# Interface mutations in a minibinder designed against flagellar protein FliS

Target, FliS from Rhodobacterales (possibly one domain of the protein): MSLHLARQTYKRAAQTDDALPADPHAVIGVALAELHSALGTLAAAAELRRPLPPRSMTLALSSIYLLQSSLDFERGGEIATSLFQVYEYCREQVAVAFRDKGEGADGLARATEFIATLREAWQSMDARGAAG

Starting minibinder, 82 residues: SEEEKKRSARKFIRAGLRLLRAFLREFLRRGSVDDEPAERFAENIRRQIEKDIEEAGLSEEEAEEYFRMYDEILERYRRARR

Predicted starting complex, target first:
Amino acid sequence: MSLHLARQTYKRAAQTDDALPADPHAVIGVALAELHSALGTLAAAAELRRPLPPRSMTLALSSIYLLQSSLDFERGGEIATSLFQVYEYCREQVAVAFRDKGEGADGLARATEFIATLREAWQSMDARGAAG
Amino acid sequence: SEEEKKRSARKFIRAGLRLLRAFLREFLRRGSVDDEPAERFAENIRRQIEKDIEEAGLSEEEAEEYFRMYDEILERYRRARR
């Protein structure tokens, strides 16, 4: 995923000097990785009808909050709105699974796969250098 | 409820289609020679839509509409790619 899309869709981090550039692509990538991992753990627990790990619940909800609060709706427009709705879906599926693990397992699995798809696209555009 | 499940799935599918359009537009703007990442992203989105339709029990008529939208987005990308 290019730095241009990140700068267009998410709020630009404050820049100080060349040694400490705020890179929204890297920051969002980390948040997506954390969300993906947390949702996957919750989905597995829900599928097995086991207690949802509190740490994973916290990580999922805080990652969702970070991703949603970082959106720049003025510059990102419809893209930012669409991402907000995807993250809203993720939050809803966590809530469903918290109420009823059996009901929520499928939704958590779908959310996990979508975040994986988004994360792969986010990372793979940068990884496809010409050198090979 | 079942109706809430369908409503959530429809919102999720539409958001996915909007993201597909936006990301393919970004791939075009970058002018990358390799289109594999864009095509793989599109395939993953299609697979997700298929799962959402099946799991929510959306009608065949709705499914046809979503895949028509998907096909139009992907065809526009491929045409512009040339």
């Amino acid at each position: 995923m290019s730095l241009h899309l990140a700068r267009q869709t998410y709020k630009r981090a404050a820049q100080t000097d060349d040694a400490l550039p705020a890179d929204p692509h890297a920051v969002i990538g980390v948040a997506l990785a954390e969300l993906h991992s947390a949702l996957g753990t919750l989905a597995a627990a829900a599928e097995l009808r086991r207690p949802l790990p509190p740490r994973s619940m916290t990580l999922a909800l805080s990652s969702i909050y970070l991703l949603q609060s970082s959106l720049d709706f003025e510059r990102g427009g419809e893209i930012a709105t669409s991402l907000f709705q995807v993250y809203e879906y993720c939050r809803e599926q966590v809530a469903v699974a918290f109420r009823d693990k059996g009901e929520g397992a499928d939704g958590l699995a779908r959310a996990t796969e979508f975040i994986a798809t988004l994360r792969e696209a986010w990372q793979s555009m940068d990884a496809r250098g010409a050198a090979g | 409820s079942e109706e809430e499940k369908k409503r959530s799935a429809r919102k999720f599918i539409r958001a996915g289609l909007r993201l597909l359009r936006a990301f393919l537009r970004e791939f075009l703007r970058r002018g990358s020679v390799d289109d594999e990442p864009a095509e793989r992203f599109a395939e993953n989105i299609r697979r997700q839509i298929e799962k959402d339709i099946e799991e929510a029990g959306l009608s065949e008529e709705e499914a046809e509409e979503y895949f028509r939208m998907y096909d139009e987005i992907l065809e526009r990308y491929r045409r512009a790619r040339r």

The site on FliS is mostly helical. Its nonpolar residues include Leu5, Ile79, Leu83, Val86, Phe114, Leu118, Ala121 and Met125. Alongside them lie the target's polar Tyr89 and Thr117 and its charged Glu78, Glu92, Asp106, Arg110, Glu113 and Glu120. Helix 1 of the starting binder reaches across the nonpolar surface, while helix 2 follows the target from Asp106 to Ala121.

All structures and outcomes here come from computation, and none has been measured in an assay. Each variant is compared with its parent, the best design up to that point.

## Phe27 to Tyr, Phe41 to Tyr and Lys51 to Tyr

The mutant with Phe27, Phe41 and Lys51 all changed to Tyr is expected to bind far less avidly than the parent. In the parent, Phe27 on helix 1 rests on target Met125. On helix 2, Phe41 covers target Thr117 and Ala121, and Lys51 forms a salt bridge with target Glu113.

The variant cannot be placed reliably on FliS and is dropped. Adding hydroxyls to largely nonpolar contacts and removing a charge pair could each be costly, but their effects cannot be separated.

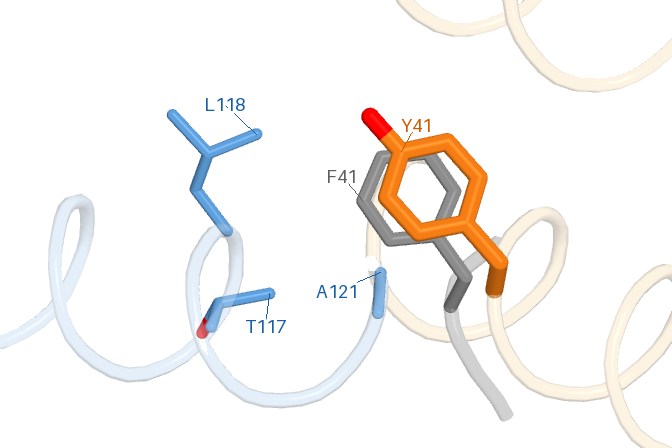
Binder Phe41 to Tyr, with the old side chain in gray, the new one in orange, and target Thr117, Leu118 and Ala121 in blue. Only one of the repeated predictions is pictured each time, with dashes for its possible hydrogen bonds; a bond that most other predictions lack is treated as absent in the text.

## Ala22 to Leu

Ala22 to Leu is flagged for a large predicted loss of affinity. The parent's alanine, on helix 1, sets its methyl group against target Ile79, whereas the variant has no dependable binding geometry. Leucine suits a nonpolar neighbor chemically, so the likely problem is a lack of room. Ala22 stays.

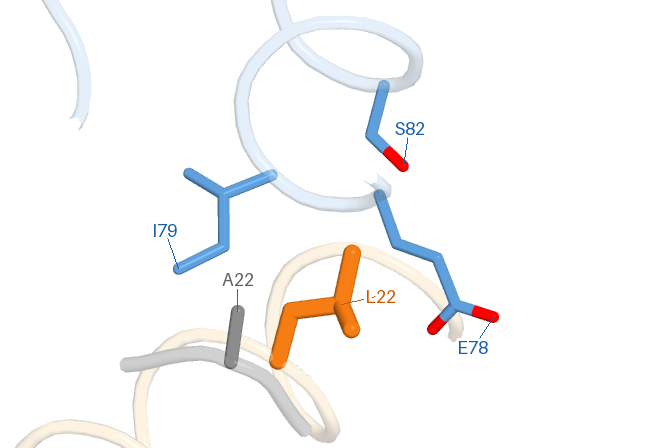
Binder Ala22 to Leu beside target Glu78, Ile79 and Ser82.

## Phe41 to Lys

The binder carrying Phe41 to Lys is predicted to underperform the parent by a wide margin. The original ring lies over target Thr117 and Ala121, and with lysine no convincing complex emerges. This patch probably favors a nonpolar cover and offers little to compensate a buried charge. That reading also fits the earlier variant containing Tyr41, and Phe41 is kept.

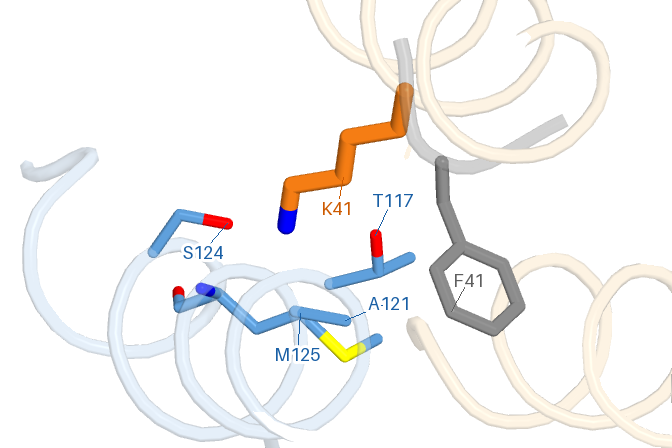
Binder Phe41 to Lys, laid onto the parent's pose, with target Thr117, Ala121, Ser124 and Met125.

## Phe12 to Lys

Predicted affinity for the Phe12 to Lys variant falls sharply. In the parent, this helix 1 ring sits among target Val86, Tyr89 and Phe114, but the variant's placement is uncertain. Lysine would have to shed water to enter that largely hydrophobic cluster, a plausible source of the loss. The parent is unchanged.

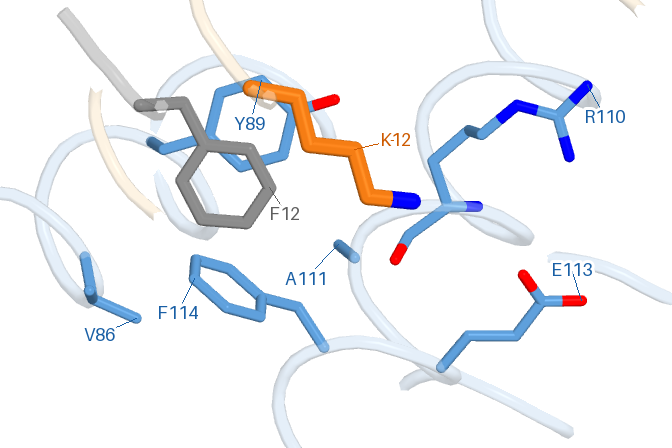
Binder Phe12 to Lys among target residues including Val86, Tyr89 and Phe114.

## Phe12 to Tyr

The Phe12 to Tyr mutant is predicted to bind much less avidly than the parent. Tyrosine preserves the ring that meets target Val86, Tyr89 and Phe114, yet it yields no reliable bound structure. The cluster may lack either space or a hydrogen-bond partner for the added hydroxyl, so even a conservative mutation can be disruptive. Phe12 is retained.

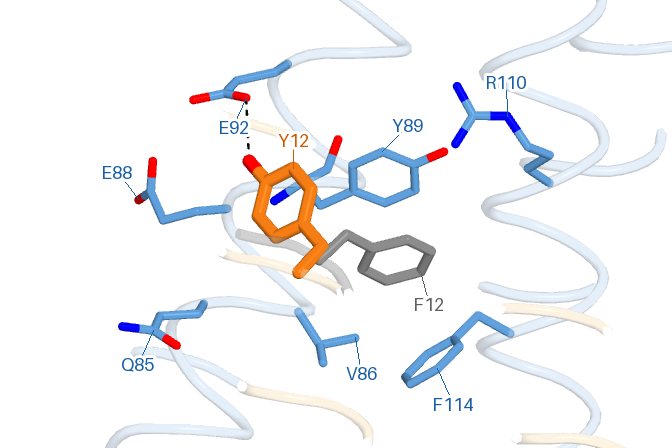
Binder Phe12 to Tyr with nearby target residues, including Val86, Tyr89, Arg110 and Phe114.

## Ser8 to Asp

Ser8 to Asp is flagged for a predicted loss of affinity. The serine, on helix 1, only grazes target Tyr89 and Glu92, and the variant's complex is too uncertain for contacts to be assigned. Repulsion between the new carboxylate and target Glu92 is a reasonable explanation. The mutation is not kept.

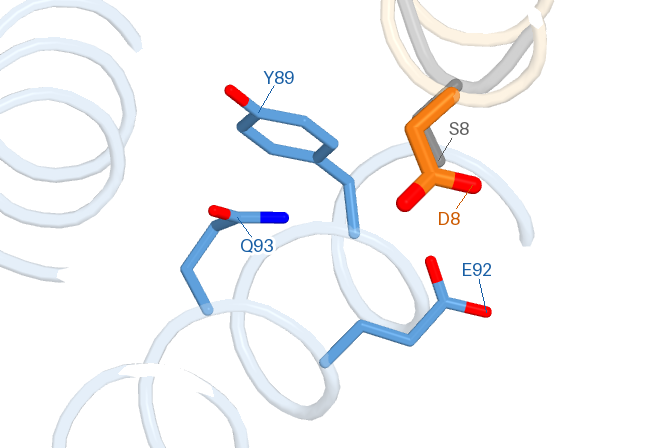
Binder Ser8 to Asp near target Tyr89, Glu92 and Gln93.

## Ala15 to Asp, Glu26 to Leu and Lys51 to Ile

The binder carrying Ala15 to Asp, Glu26 to Leu and Lys51 to Ile falls far short of the parent in modelled binding. On the parent's helix 1, Ala15 brushes target Ser82, Gln85 and Val86, and Glu26 leans on target Leu5 and Met125. Binder Lys51 pairs with target Glu113.

No well-defined complex is obtained, and all three mutations are discarded. Asp15 may force a charge into a tight space, and Ile51 cannot form the salt bridge, but no single mutation can be blamed.

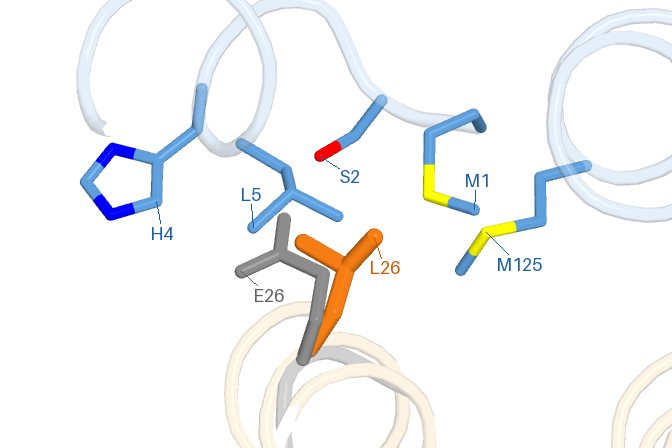
Binder Glu26 to Leu, laid onto the parent's pose, with target Met1, Ser2, His4, Leu5 and Met125.

## Glu55 to Phe

Predicted affinity for the Glu55 to Phe variant goes up. The glutamate, on helix 2, forms a salt bridge with target Arg110 but also sits close to the like charge of target Asp106. Phenylalanine lies against both residues. Relief of that repulsion, together with a broad ring surface against the arginine, probably outweighs the lost charge pair.

Elsewhere, binder Lys11 gains a salt bridge to target Glu92, and binder Phe12 loses contact with target Val86. This variant becomes the parent.

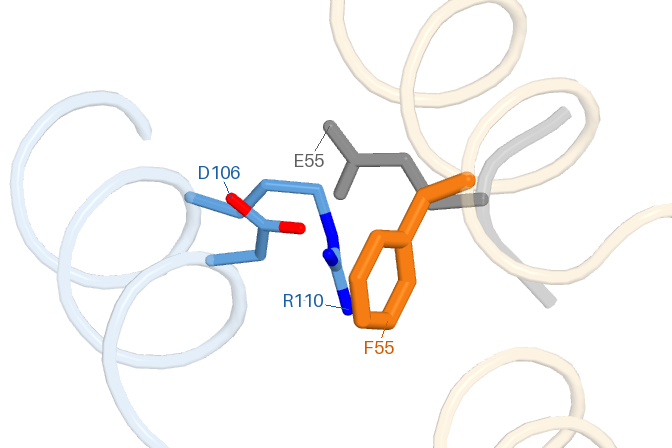
Binder Glu55 to Phe with target Asp106 and Arg110.

## Gln48 to Thr

The Gln48 to Thr mutant is expected to bind less avidly than the parent. Gln48, on helix 2, touches target Phe114 and hydrogen-bonds to the backbone of target Arg110. Threonine keeps the first contact and loses the second, presumably because it is too short to reach. The parent stands.

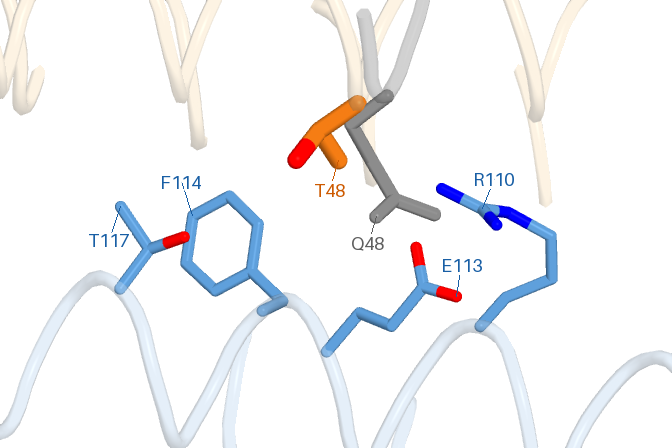
Binder Gln48 to Thr with target Arg110, Glu113, Phe114 and Thr117.

## Arg40 to His

Arg40 to His is flagged for a drop in computed affinity. The arginine, on helix 2, lies along target Glu120 and forms a salt bridge with it. Histidine, shorter and mostly neutral, offers only a hydrogen bond, which may account for the drop.

Binder Pro37 also loses contact with target Ser124. Binder Phe12, Arg18 and Arg29 gain contacts with target Val86, Glu78 and His4, respectively, but these apparently do not compensate. Arg40 stays.

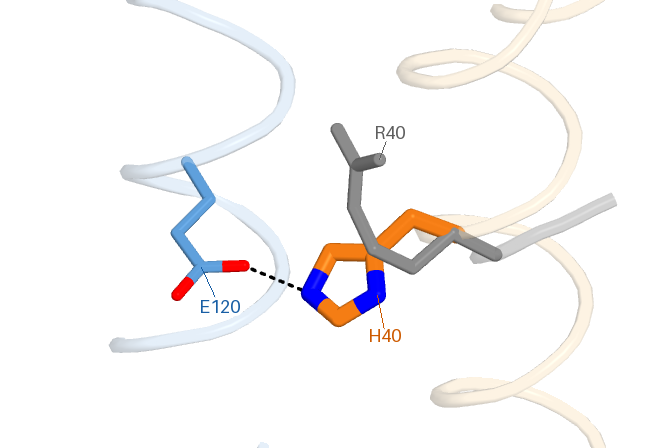
Binder Arg40 to His opposite target Glu120.

## Gln48 to His

The binder carrying Gln48 to His is predicted to outperform the parent by a wide margin. It gives up glutamine's hydrogen bond to the backbone of target Arg110. In exchange, the imidazole ring fits against target Glu113, Phe114 and Thr117 and hydrogen-bonds to that threonine. A compact ring with polar nitrogens seems well matched to this partly aromatic, partly polar surface.

Binder Phe12 regains target Val86, binder Phe23 meets target Leu5, and binder Arg18 hydrogen-bonds to target Ser82. The salt bridges from binder Lys11 and Arg25 to target Glu92 and Glu78, respectively, disappear. His48 joins Phe55 in the new parent.

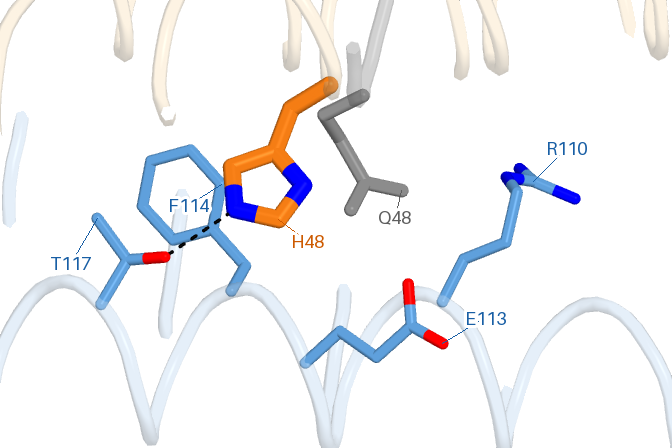
Binder Gln48 to His with target Arg110, Glu113, Phe114 and Thr117.

## His48 to Arg

Predicted affinity for the His48 to Arg variant goes down steeply. Arginine still touches target Phe114 but loses the packing against target Glu113 and Thr117, along with the hydrogen bond to the latter. Its long, flexible chain probably cannot reproduce the ring's fit.

The contacts just gained by binder Phe12, Arg18 and Phe23 also vanish, while binder Arg25 again pairs with target Glu78. His48 is kept.

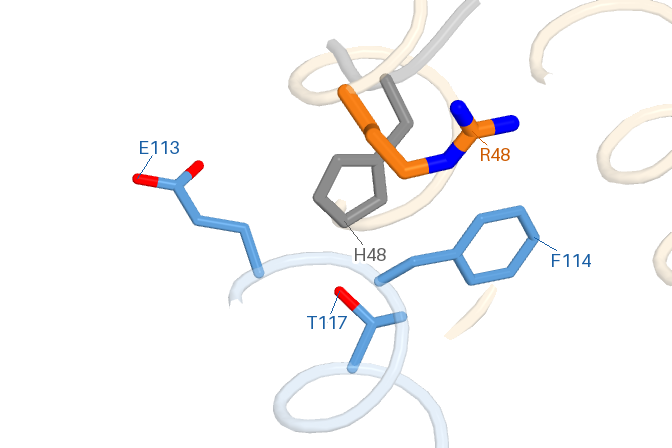
Binder His48 to Arg with target Glu113, Phe114 and Thr117.

## Ala22 to Gly, Phe27 to Trp and Asp52 to Glu

The mutant combining Ala22 to Gly, Phe27 to Trp and Asp52 to Glu is expected to bind more avidly than the parent. Gly22 retains only a glancing contact with target Ile79. Trp27 spans target Ala121 and Met125, where phenylalanine meets only the methionine. On helix 2, Glu52 preserves the salt bridge to target Arg110 and, being one methylene longer, also touches and hydrogen-bonds to target Tyr89. Binder Arg21 gains a salt bridge to target Glu78.

The wider ring and longer acid are plausible contributors, but none of the mutations is tested alone. All three pass into the new parent.

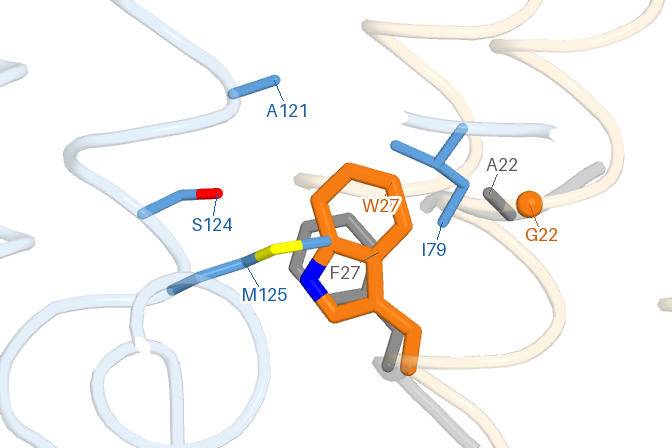
Binder Phe27 to Trp and Ala22 to Gly with target Ile79, Ala121, Ser124 and Met125.

## His48 to Arg alongside Gly22, Trp27 and Glu52

In this parent, His48 to Arg is flagged for a large predicted loss of affinity. Arginine now contacts target Glu113 and Phe114 and forms a salt bridge with the glutamate, but it again loses histidine's packing and hydrogen bond at target Thr117. This suggests that the fit against the threonine is worth more than an added charge pair. His48 remains.

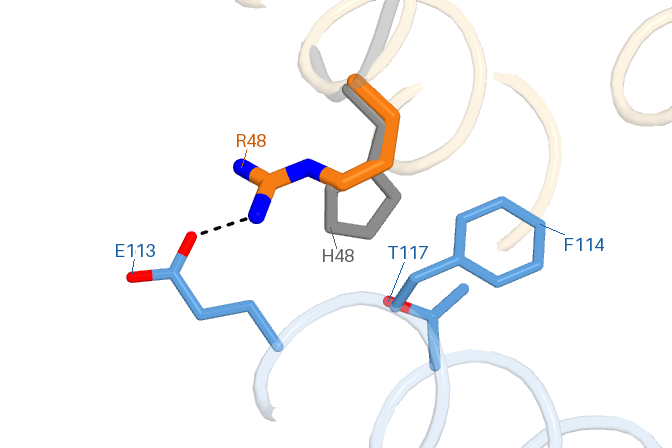
Binder His48 to Arg in the updated parent, with target Glu113, Phe114 and Thr117.

## Arg30 to Lys

The binder carrying Arg30 to Lys roughly matches the parent in predicted binding. Arg30, on helix 1, touches Met1 and Arg128 in the target's loops and hydrogen-bonds to the backbone of target Met125. Lysine keeps only the Met1 contact, so the others may add little, perhaps because this edge of the site is flexible. The parent keeps Arg30.

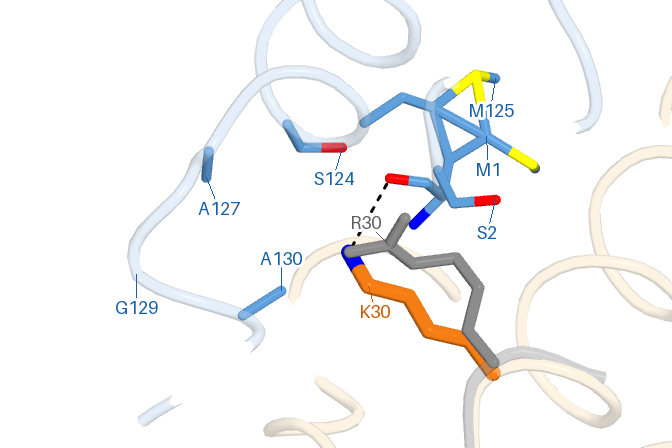
Binder Arg30 to Lys near target residues including Met1, Ser124, Met125 and Gly129.

## Arg29 to Gln

Predicted affinity for the Arg29 to Gln variant stays about the same. The arginine, on helix 1, rests against target His4, whereas glutamine makes no lasting contact with FliS. That interaction therefore appears dispensable. The mutation is not carried forward.

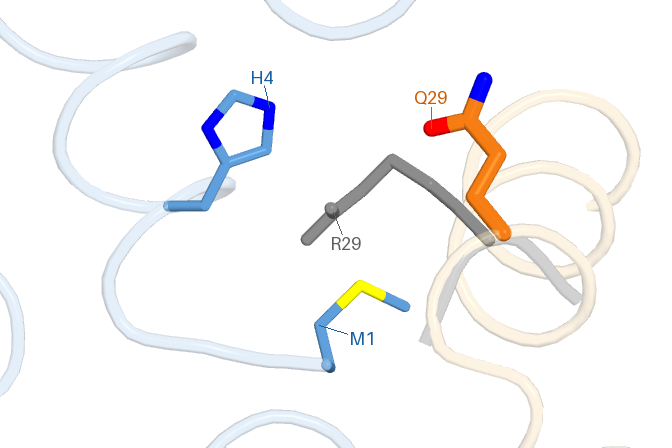
Binder Arg29 to Gln near target Met1 and His4.

## Phe12 to Leu

The Phe12 to Leu mutant is expected to bind about as well as the parent. Leucine contacts target Val86, Tyr89 and Phe114, just as phenylalanine does. Together with the lysine and tyrosine variants of the starting design, this suggests that the position needs a nonpolar side chain, though not necessarily an aromatic one. Phe12 stays.

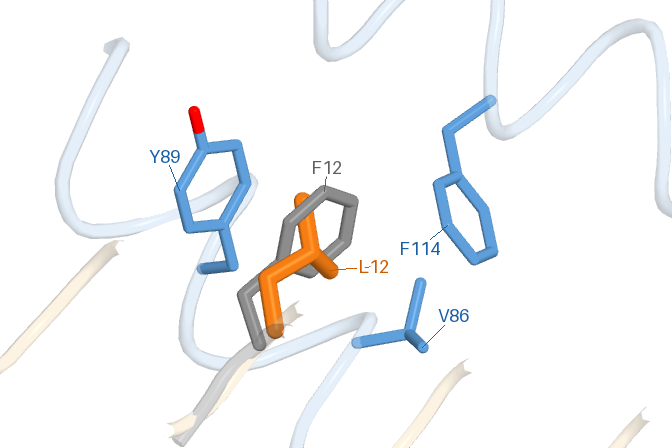
Binder Phe12 to Leu with target Val86, Tyr89 and Phe114.

## The final design and what FliS favors

The best design carries Ala22 to Gly, Phe27 to Trp, Gln48 to His, Asp52 to Glu and Glu55 to Phe. Its interface is modelled with confidence, and its predicted binding is far better than that of the starting design.

Final sequence: SEEEKKRSARKFIRAGLRLLRGFLREWLRRGSVDDEPAERFAENIRRHIEKEIEFAGLSEEEAEEYFRMYDEILERYRRARR

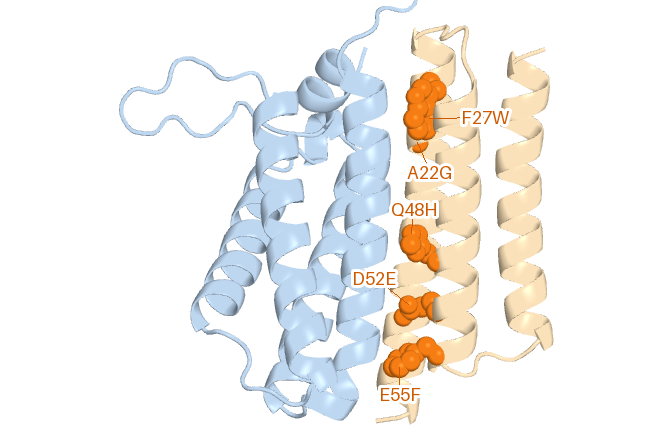
The whole final complex, with FliS in pale blue, the binder in pale orange and the side chains that differ from the start as orange spheres.

The predictions favor a nonpolar core on the binder: Phe or Leu at position 12 against target Val86, Tyr89 and Phe114, and Phe41 over target Thr117 and Ala121. Binder Leu19, Phe23 and Ile45 add to this core but are not varied. Binder position 22 appears to need a small residue, and Trp27 covers target Ala121 and Met125, although Gly22 and Trp27 are supported only in combination with Glu52.

Along helix 2, the predictions favor His48 against target Phe114 and Thr117, Phe55 against target Asp106 and Arg110, and Arg40 paired with target Glu120. Binder Glu52 links target Tyr89 and Arg110. On helix 1, positions 29 and 30 tolerate the substitutions tried.

The predictions disfavor Lys or Tyr at binder position 12, Lys at 41, a bulky residue at 22, and acids at 8 or 55, near the target's own carboxylates. At binder position 48 they favor a compact, hydrogen-bonding ring over either short threonine or long arginine, even when the arginine gains a salt bridge.